Q: What is the target, and where does the binder sit on it?

The target sequence is MREKNKDKARLLHIIEAIDNIFEFTNNKTFETYRQNKMLRFAIIKNLEIILVHGYYQIRDEIVWATIETDLPPLREKVQLILKTL

The starting binder is DSVAELIRIFMRIHKKFMISAVEEVEEEAKEEDSEEHRKKVEQVLEALRELIDYYERLLILIKRSGGSDSLVREIEALLSEFREGYRRVQRLL

Predicted starting complex, target first:
Amino acid sequence: MREKNKDKARLLHIIEAIDNIFEFTNNKTFETYRQNKMLRFAIIKNLEIILVHGYYQIRDEIVWATIETDLPPLREKVQLILKTL
Amino acid sequence: DSVAELIRIFMRIHKKFMISAVEEVEEEAKEEDSEEHRKKVEQVLEALRELIDYYERLLILIKRSGGSDSLVREIEALLSEFREGYRRVQRLL
């Protein structure tokens, strides 16, 4: 079904973007994040995929906290919904 | 239920990001009035407009589908915060 396939594809893109962020931040610290412009750009590009909306002027501390605190439960919920599709 | 929980996670992230963005441009305005600062203000307004439009549409869908009263109230509260943020940032132009 076309609409169900679009929903599934969207959720899979979210999972992929989250997993990219986890890969890029593996064994990294907040200080490394702040000092590495390429890392920050890569993370922000993947967050835009996840959030779907707008360009954000976001403090580095908020981005890092979101990765640590919000992305794991987000990934879990997206996976649960994918199983129903 | 799982969809409602997913929506709540997105709301938490969007709220955190937009509050931070609003506060950052307001603080910069106290000491700066540059073309780069004005571009940031305009970008924050655009992002707030997009989020307000998104959640207004989502609210309609949830009400039509018989979604929970608590989720409706949470989205309405978020919209109120985003609209207030928009007014605050708009005053910087």
């Amino acid at each position: 079904m076309r609409e169900k396939n679009k929903d599934k594809a969207r959720l899979l893109h979210i999972i992929e973007a989250i997993d990219n962020i986890f890969e890029f931040t593996n064994n990294k610290t907040f200080e490394t994040y702040r000092q590495n412009k390429m890392l920050r750009f890569a993370i922000i590009k993947n967050l835009e995929i996840i959030l779907v909306h707008g360009y954000y002027q976001i403090r580095d501390e908020i981005v890092w906290a979101t990765i640590e605190t919000d992305l794991p439960p987000l990934r879990e919920k997206v996976q649960l919904i994918l199983k129903t599709l | 239920d799982s969809v409602a929980e997913l929506i709540r996670i997105f709301m938490r992230i969007h709220k955190k990001f937009m509050i931070s963005a609003v506060e950052e441009v307001e603080e910069e305005a106290k000491e700066e009035d540059s073309e780069e600062h004005r571009k940031k203000v305009e970008q924050v307004l655009e992002a707030l407009r997009e989020l307000i439009d998104y959640y207004e549409r989502l609210l309609i869908l949830i009400k039509r589908s018989g979604g929970s009263d608590s989720l409706v109230r949470e989205i309405e509260a978020l919209l109120s915060e985003f609209r207030e943020g928009y007014r605050r940032v708009q005053r910087l132009l």

A: The target is a DUF86 domain-containing protein from Tannerellaceae. Its site combines a hydrophobic helical surface, including Leu51, Leu74 and Ile81, with charged Asp70 and Lys77 and a loop around His53 and Gln57. The 93-residue minibinder lays its first helix along that surface, while its second reaches the loop. All structures and binding effects here are computed predictions, not laboratory measurements.

Q: Binder Leu6 rests against target Leu74, Lys77, Val78 and Ile81, while binder Met18 has no stable partner. Should p.Leu6Trp with p.Met18Trp be considered a gain-of-binding variant?

A: No, it is predicted to lose binding heavily. Trp6 trades target Lys77 for Leu11, Trp18 stays unengaged, and binder Ala21 and Val44 leave target Gln57. The bulky rings may shift the binder, though neither mutation is tested alone.

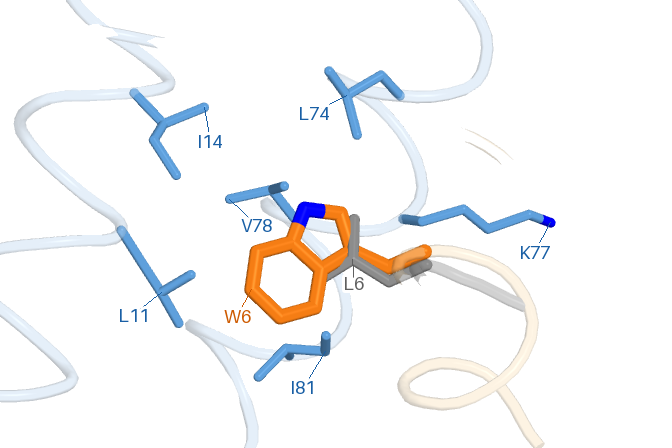
Binder p.Leu6Trp, old side chain gray and new orange, with target Leu11, Leu74, Lys77, Val78 and Ile81 in blue. Dashes in these pictures mark polar contacts in a single prediction; the discussion ignores those that don't recur across predictions.

Q: Binder Ile13 touches target Leu51, Thr66 and Asp70. Tell me whether p.Ile13Phe affects binding.

A: It seems to: predicted binding weakens sharply, and no reliable placement emerges. The space probably cannot accommodate a rigid aromatic ring.

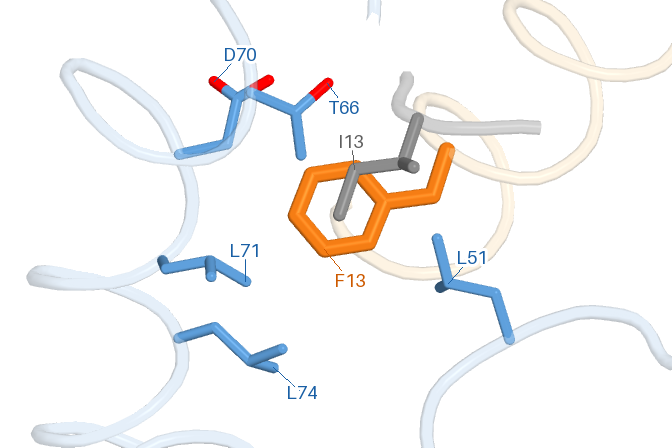
Binder p.Ile13Phe with target Leu51, Thr66, Asp70, Leu71 and Leu74.

Q: Binder Glu5 lies against target Lys77. Does the p.Glu5Gln variant lose affinity?

A: No, predicted affinity is preserved. Gln5 still meets Lys77, suggesting the negative charge is dispensable, although binder Val44 leaves target Gln57. The mutation is not kept.

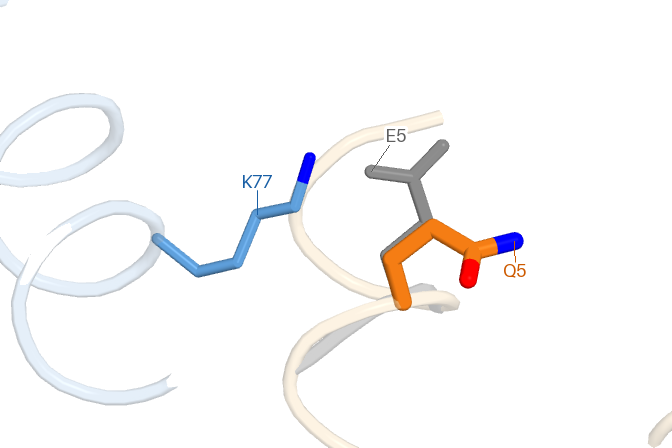
Binder p.Glu5Gln with target Lys77.

Q: Binder Ser65, in the second helix, makes no lasting target contact. Is p.Ser65Ala expected to keep, gain or lose binding?

A: It is expected to keep it. Ala65 is also away from the target, so the lost hydroxyl probably matters little. The starting design remains the current lead.

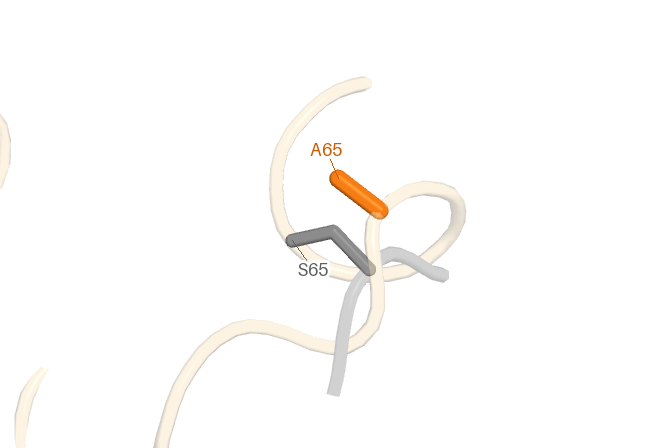
Binder p.Ser65Ala, with no target residue near enough to draw.

Q: Binder Glu5 touches target Lys77, and binder Lys16 touches target Ile62 and forms a salt bridge with Asp70. Should p.Glu5Arg with p.Lys16Ser be considered a gain-of-binding variant?

A: No, the predicted loss is large, with no dependable binding arrangement. Placing a positive charge near Lys77 while removing a salt bridge may be too much together.

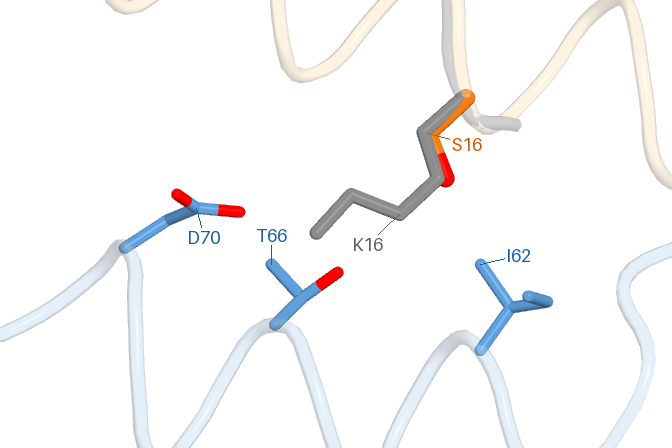
Binder p.Lys16Ser, overlaid on the earlier design's pose, with target Ile62, Thr66 and Asp70.

Q: Binder Ser20 only grazes target Arg59 and Ile62. Tell me whether p.Ser20Trp affects binding.

A: It seems to: modelled binding weakens. Trp20 presses against both residues, but binder Ala21 and Val44 lose target Gln57. The ring may wedge its neighbours away from the loop.

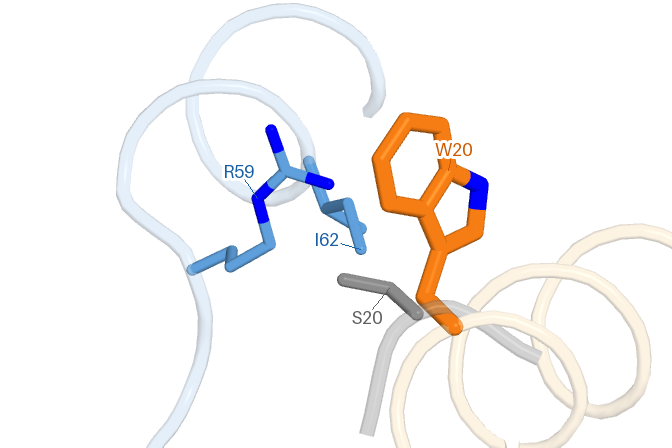
Binder p.Ser20Trp with target Arg59 and Ile62.

Q: Binder Phe10 nestles against target Ile50, Leu51 and Leu74, and binder Ile13 against target Leu51, Thr66 and Asp70. Does p.Phe10His with p.Ile13Met lose affinity?

A: Yes, much of the predicted affinity is lost. Met13 keeps the same partners, but His10 exchanges hydrophobic packing for a hydrogen bond to the target's Ile50 backbone. That probably compensates poorly, although Met13 may share the cost.

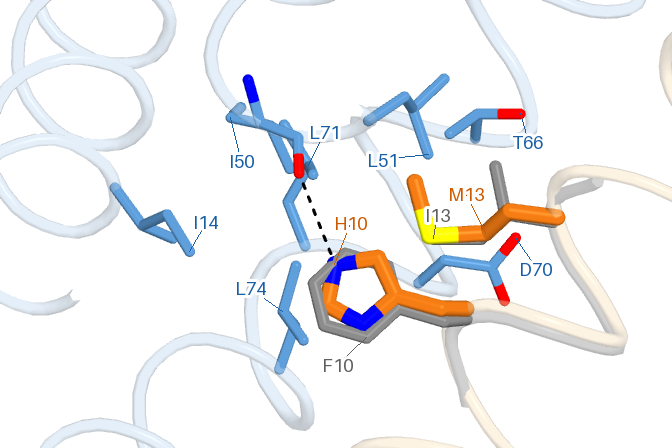
Binder p.Phe10His and p.Ile13Met with target Ile50, Leu51, Thr66, Asp70 and Leu74.

Q: Binder His14 touches target Leu51, while binder Tyr54 has no regular partner. Should p.His14Lys with p.Tyr54Glu be considered a gain-of-binding variant?

A: Yes, it gains predicted binding and becomes the current lead. Lys14 retains Leu51, and Glu54 hydrogen-bonds to target His53. That bond may secure the second helix to the loop, but either mutation could contribute.

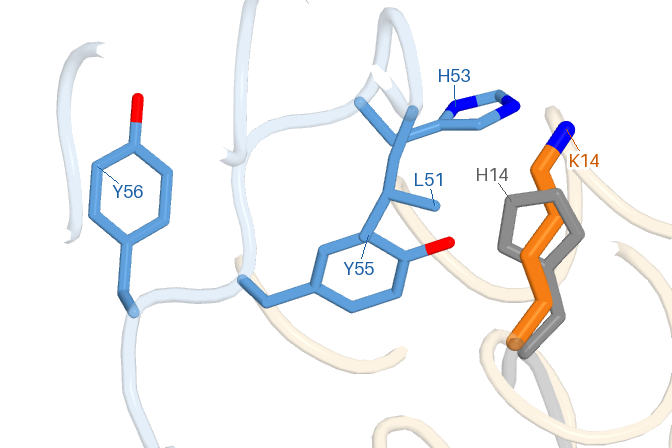
Binder p.His14Lys with target Leu51, His53, Tyr55 and Tyr56.

Q: In this lead, binder Glu50 hydrogen-bonds to target His53. Tell me whether p.Glu50Ser affects binding.

A: It doesn't appear to in the predictions. Ser50 also bonds to His53, so a hydroxyl can apparently replace the carboxylate. The current lead stands.

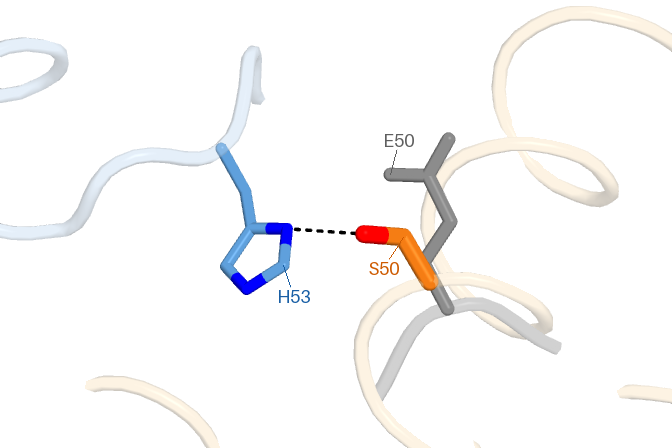
Binder p.Glu50Ser with target His53.

Q: Binder Glu50 has that bond, while binder Ile62 lacks a consistent target contact. Does p.Glu50Ala with p.Ile62Val lose affinity?

A: No, computed affinity is preserved. Ala50 merely brushes target His53 and Val62 remains unengaged, suggesting the bond from position 50 adds little. Neither mutation is kept.

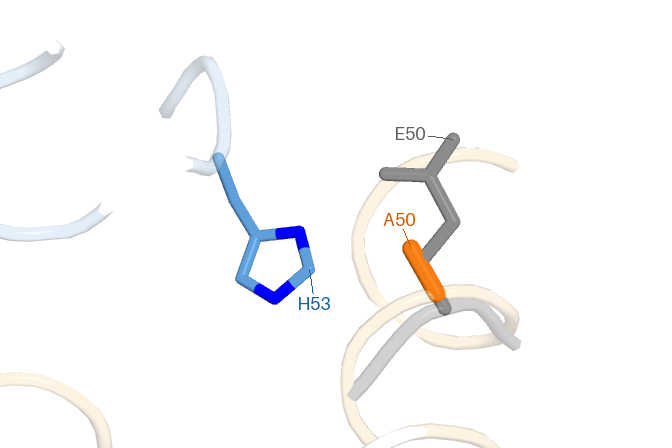
Binder p.Glu50Ala with target His53.

Q: Binder Arg12 forms a salt bridge with target Asp70, and binder Leu51 leans on target His53 and Tyr55. Is p.Arg12Met with p.Leu51Lys expected to keep, gain or lose binding?

A: It is expected to lose binding. Met12 hardly reaches Asp70, and Lys51 retains only Tyr55. Hydrogen bonds also vanish from binder Lys16 to target Thr66, and from binder Glu50 and Glu54 to target His53. Loosening both regions plausibly explains the loss.

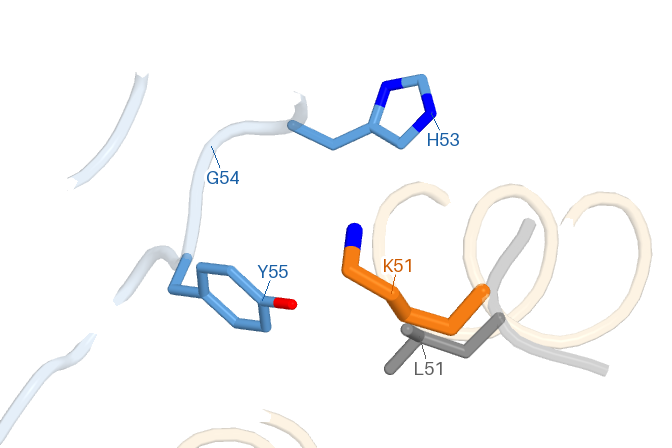
Binder p.Leu51Lys with target His53, Gly54 and Tyr55.

Q: Binder Glu24, in the first helix, touches target Gln57. Should p.Glu24Ile be considered a gain-of-binding variant?

A: Yes, it is predicted to gain binding, and Ile24 joins the current lead. It lies across target Gln57, Ile58 and Arg59. A branched hydrocarbon probably suits Ile58 and the nonpolar portions of its neighbours better than glutamate does.

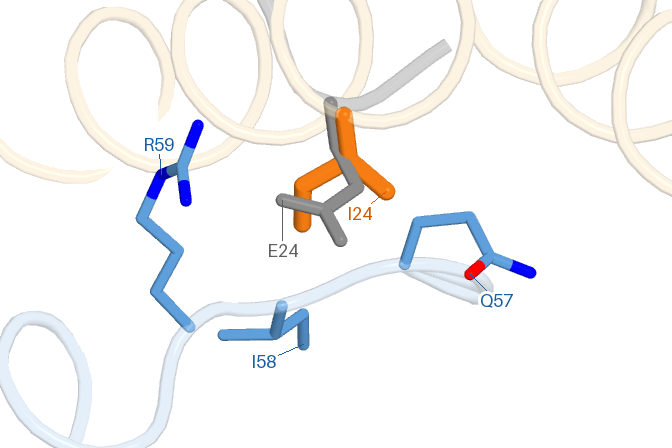
Binder p.Glu24Ile with target Gln57, Ile58 and Arg59.

Q: Binder Glu5 touches target Lys77, Phe10 touches target Ile50, Leu51 and Leu74, Met18 now meets target Tyr55, and Glu46 has no stable partner. Tell me whether combining p.Glu5Arg, p.Phe10Ile, p.Met18Phe and p.Glu46Ala affects binding.

A: It seems to: predicted binding weakens. Arg5 puts a positive charge beside Lys77, Ile10 reaches only Leu74, and neither Phe18 nor Ala46 engages the target steadily. Repulsion and reduced packing could both contribute.

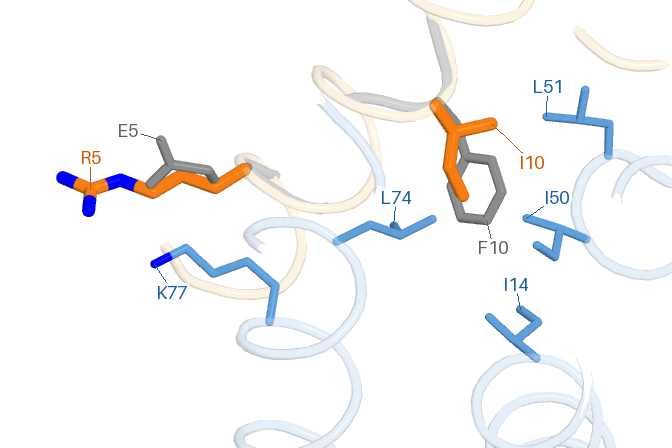
Binder p.Phe10Ile and p.Glu5Arg with target Ile14, Ile50, Leu51, Leu74 and Lys77.

Q: Binder Arg12 and Lys16 pair with target Asp70, and Lys16 also bonds to target Thr66. Binder Glu46 is unengaged, and Ala47 skims target Gly54. Does combining p.Arg12His, p.Lys16Pro, p.Glu46Thr and p.Ala47Thr lose affinity?

A: No, predicted affinity is preserved, despite proline's tendency to disrupt helices. His12 hydrogen-bonds to Asp70, Pro16 touches target Ile62, and Thr46 stays free. Thr47 bonds to the Gly54 backbone and meets target Tyr55, while binder Ser20 bonds to target Arg59. These loop contacts may offset the lost salt bridges and some lost first-helix packing. The current lead is unchanged.

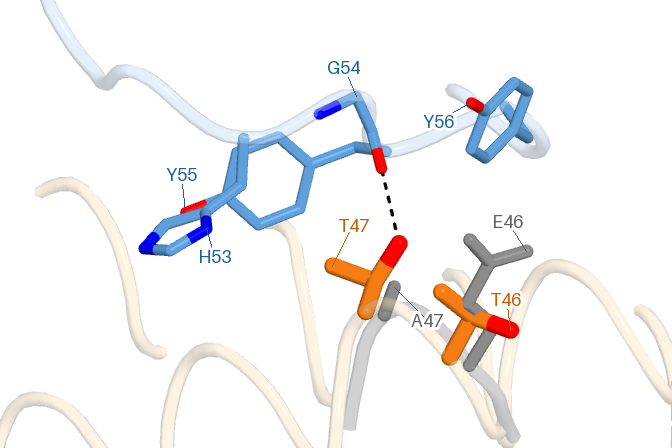
Binder p.Ala47Thr and p.Glu46Thr with target His53, Gly54, Tyr55 and Tyr56.

Q: Binder Lys16 engages target Thr66 and Asp70, and binder Ile24 covers target Gln57, Ile58 and Arg59. Is p.Lys16Tyr with p.Ile24Glu expected to keep, gain or lose binding?

A: A large loss is expected, and the binder's placement becomes uncertain. Restoring Glu24 undoes an earlier gain, but previous leads dock with it, so bulky Tyr16 probably adds a penalty.

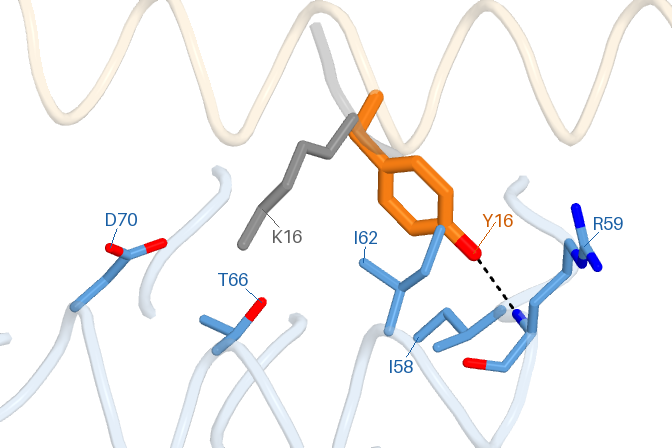
Binder p.Lys16Tyr with target Ile58, Arg59, Ile62, Thr66 and Asp70.

Q: Binder Val3 touches target Ile81, Leu6 now touches target Lys77 and Ile81, and Ala21 meets target Gln57. Binder Gly85, in the third helix, has no lasting contact. Should p.Val3Ile, p.Leu6Val, p.Ala21Thr and p.Gly85Leu together be considered a gain-of-binding variant?

A: Yes, it gains predicted binding and becomes the current lead. Ile3 keeps Ile81, and Val6 fits against target Leu74, Lys77, Val78 and Ile81. Thr21 meets target Tyr55 and Tyr56 and hydrogen-bonds to the Gln57 backbone through its side chain and backbone. Leu85 stays unengaged, while binder Phe10 gains target Ile14. Smaller Val6 may let the helix settle as Thr21 fastens the loop, but no mutation is isolated.

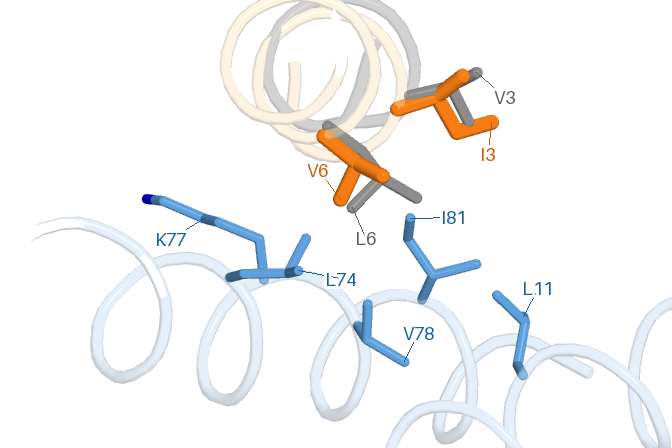
Binder p.Leu6Val and p.Val3Ile with target Leu11, Leu74, Lys77, Val78 and Ile81.

Q: Which design is best overall?

A: That last variant, which has a confidently modelled interface and far better predicted binding than the start. It carries p.Val3Ile, p.Leu6Val, p.His14Lys, p.Ala21Thr, p.Glu24Ile, p.Tyr54Glu and p.Gly85Leu.

Its sequence is DSIAEVIRIFMRIKKKFMISTVEIVEEEAKEEDSEEHRKKVEQVLEALRELIDEYERLLILIKRSGGSDSLVREIEALLSEFRELYRRVQRLL

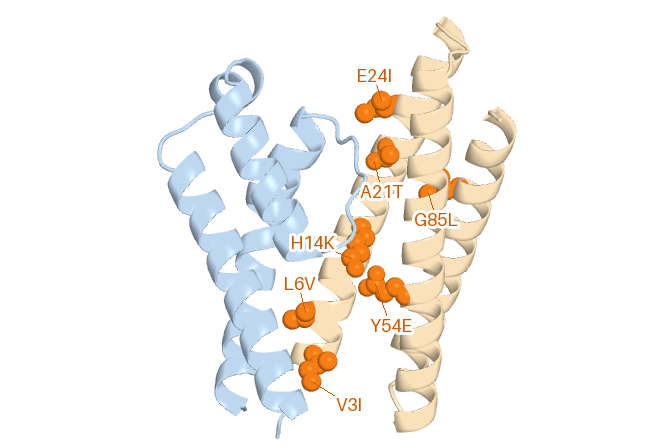
The final complex, target pale blue and binder pale orange, with side chains that differ from the start as orange spheres.

Q: What does this target want from a binder?

A: The predictions favor a closely fitted hydrophobic face on the binder's first helix: aliphatic residues at 3 and 6, phenylalanine at 10 and isoleucine at 13, covering target Leu51, Leu74 and Ile81. Binder Phe17 also packs broadly, though it is never varied. Basic residues at binder 12 and 16 complement target Asp70, but appear replaceable when other contacts compensate.

Along the target loop, they favor isoleucine at binder 24, small serine at 20 and, on evidence from combined mutations, threonine at 21, leucine at 51 and glutamate at 54. Binder positions 50, 62 and 65 tolerate the smaller residues tried.

They disfavor phenylalanine at binder 13 and tryptophan at 20. Combined variants also caution against large aromatics at 6, 16 or 18, replacing Phe10, and arginine at 5 beside target Lys77.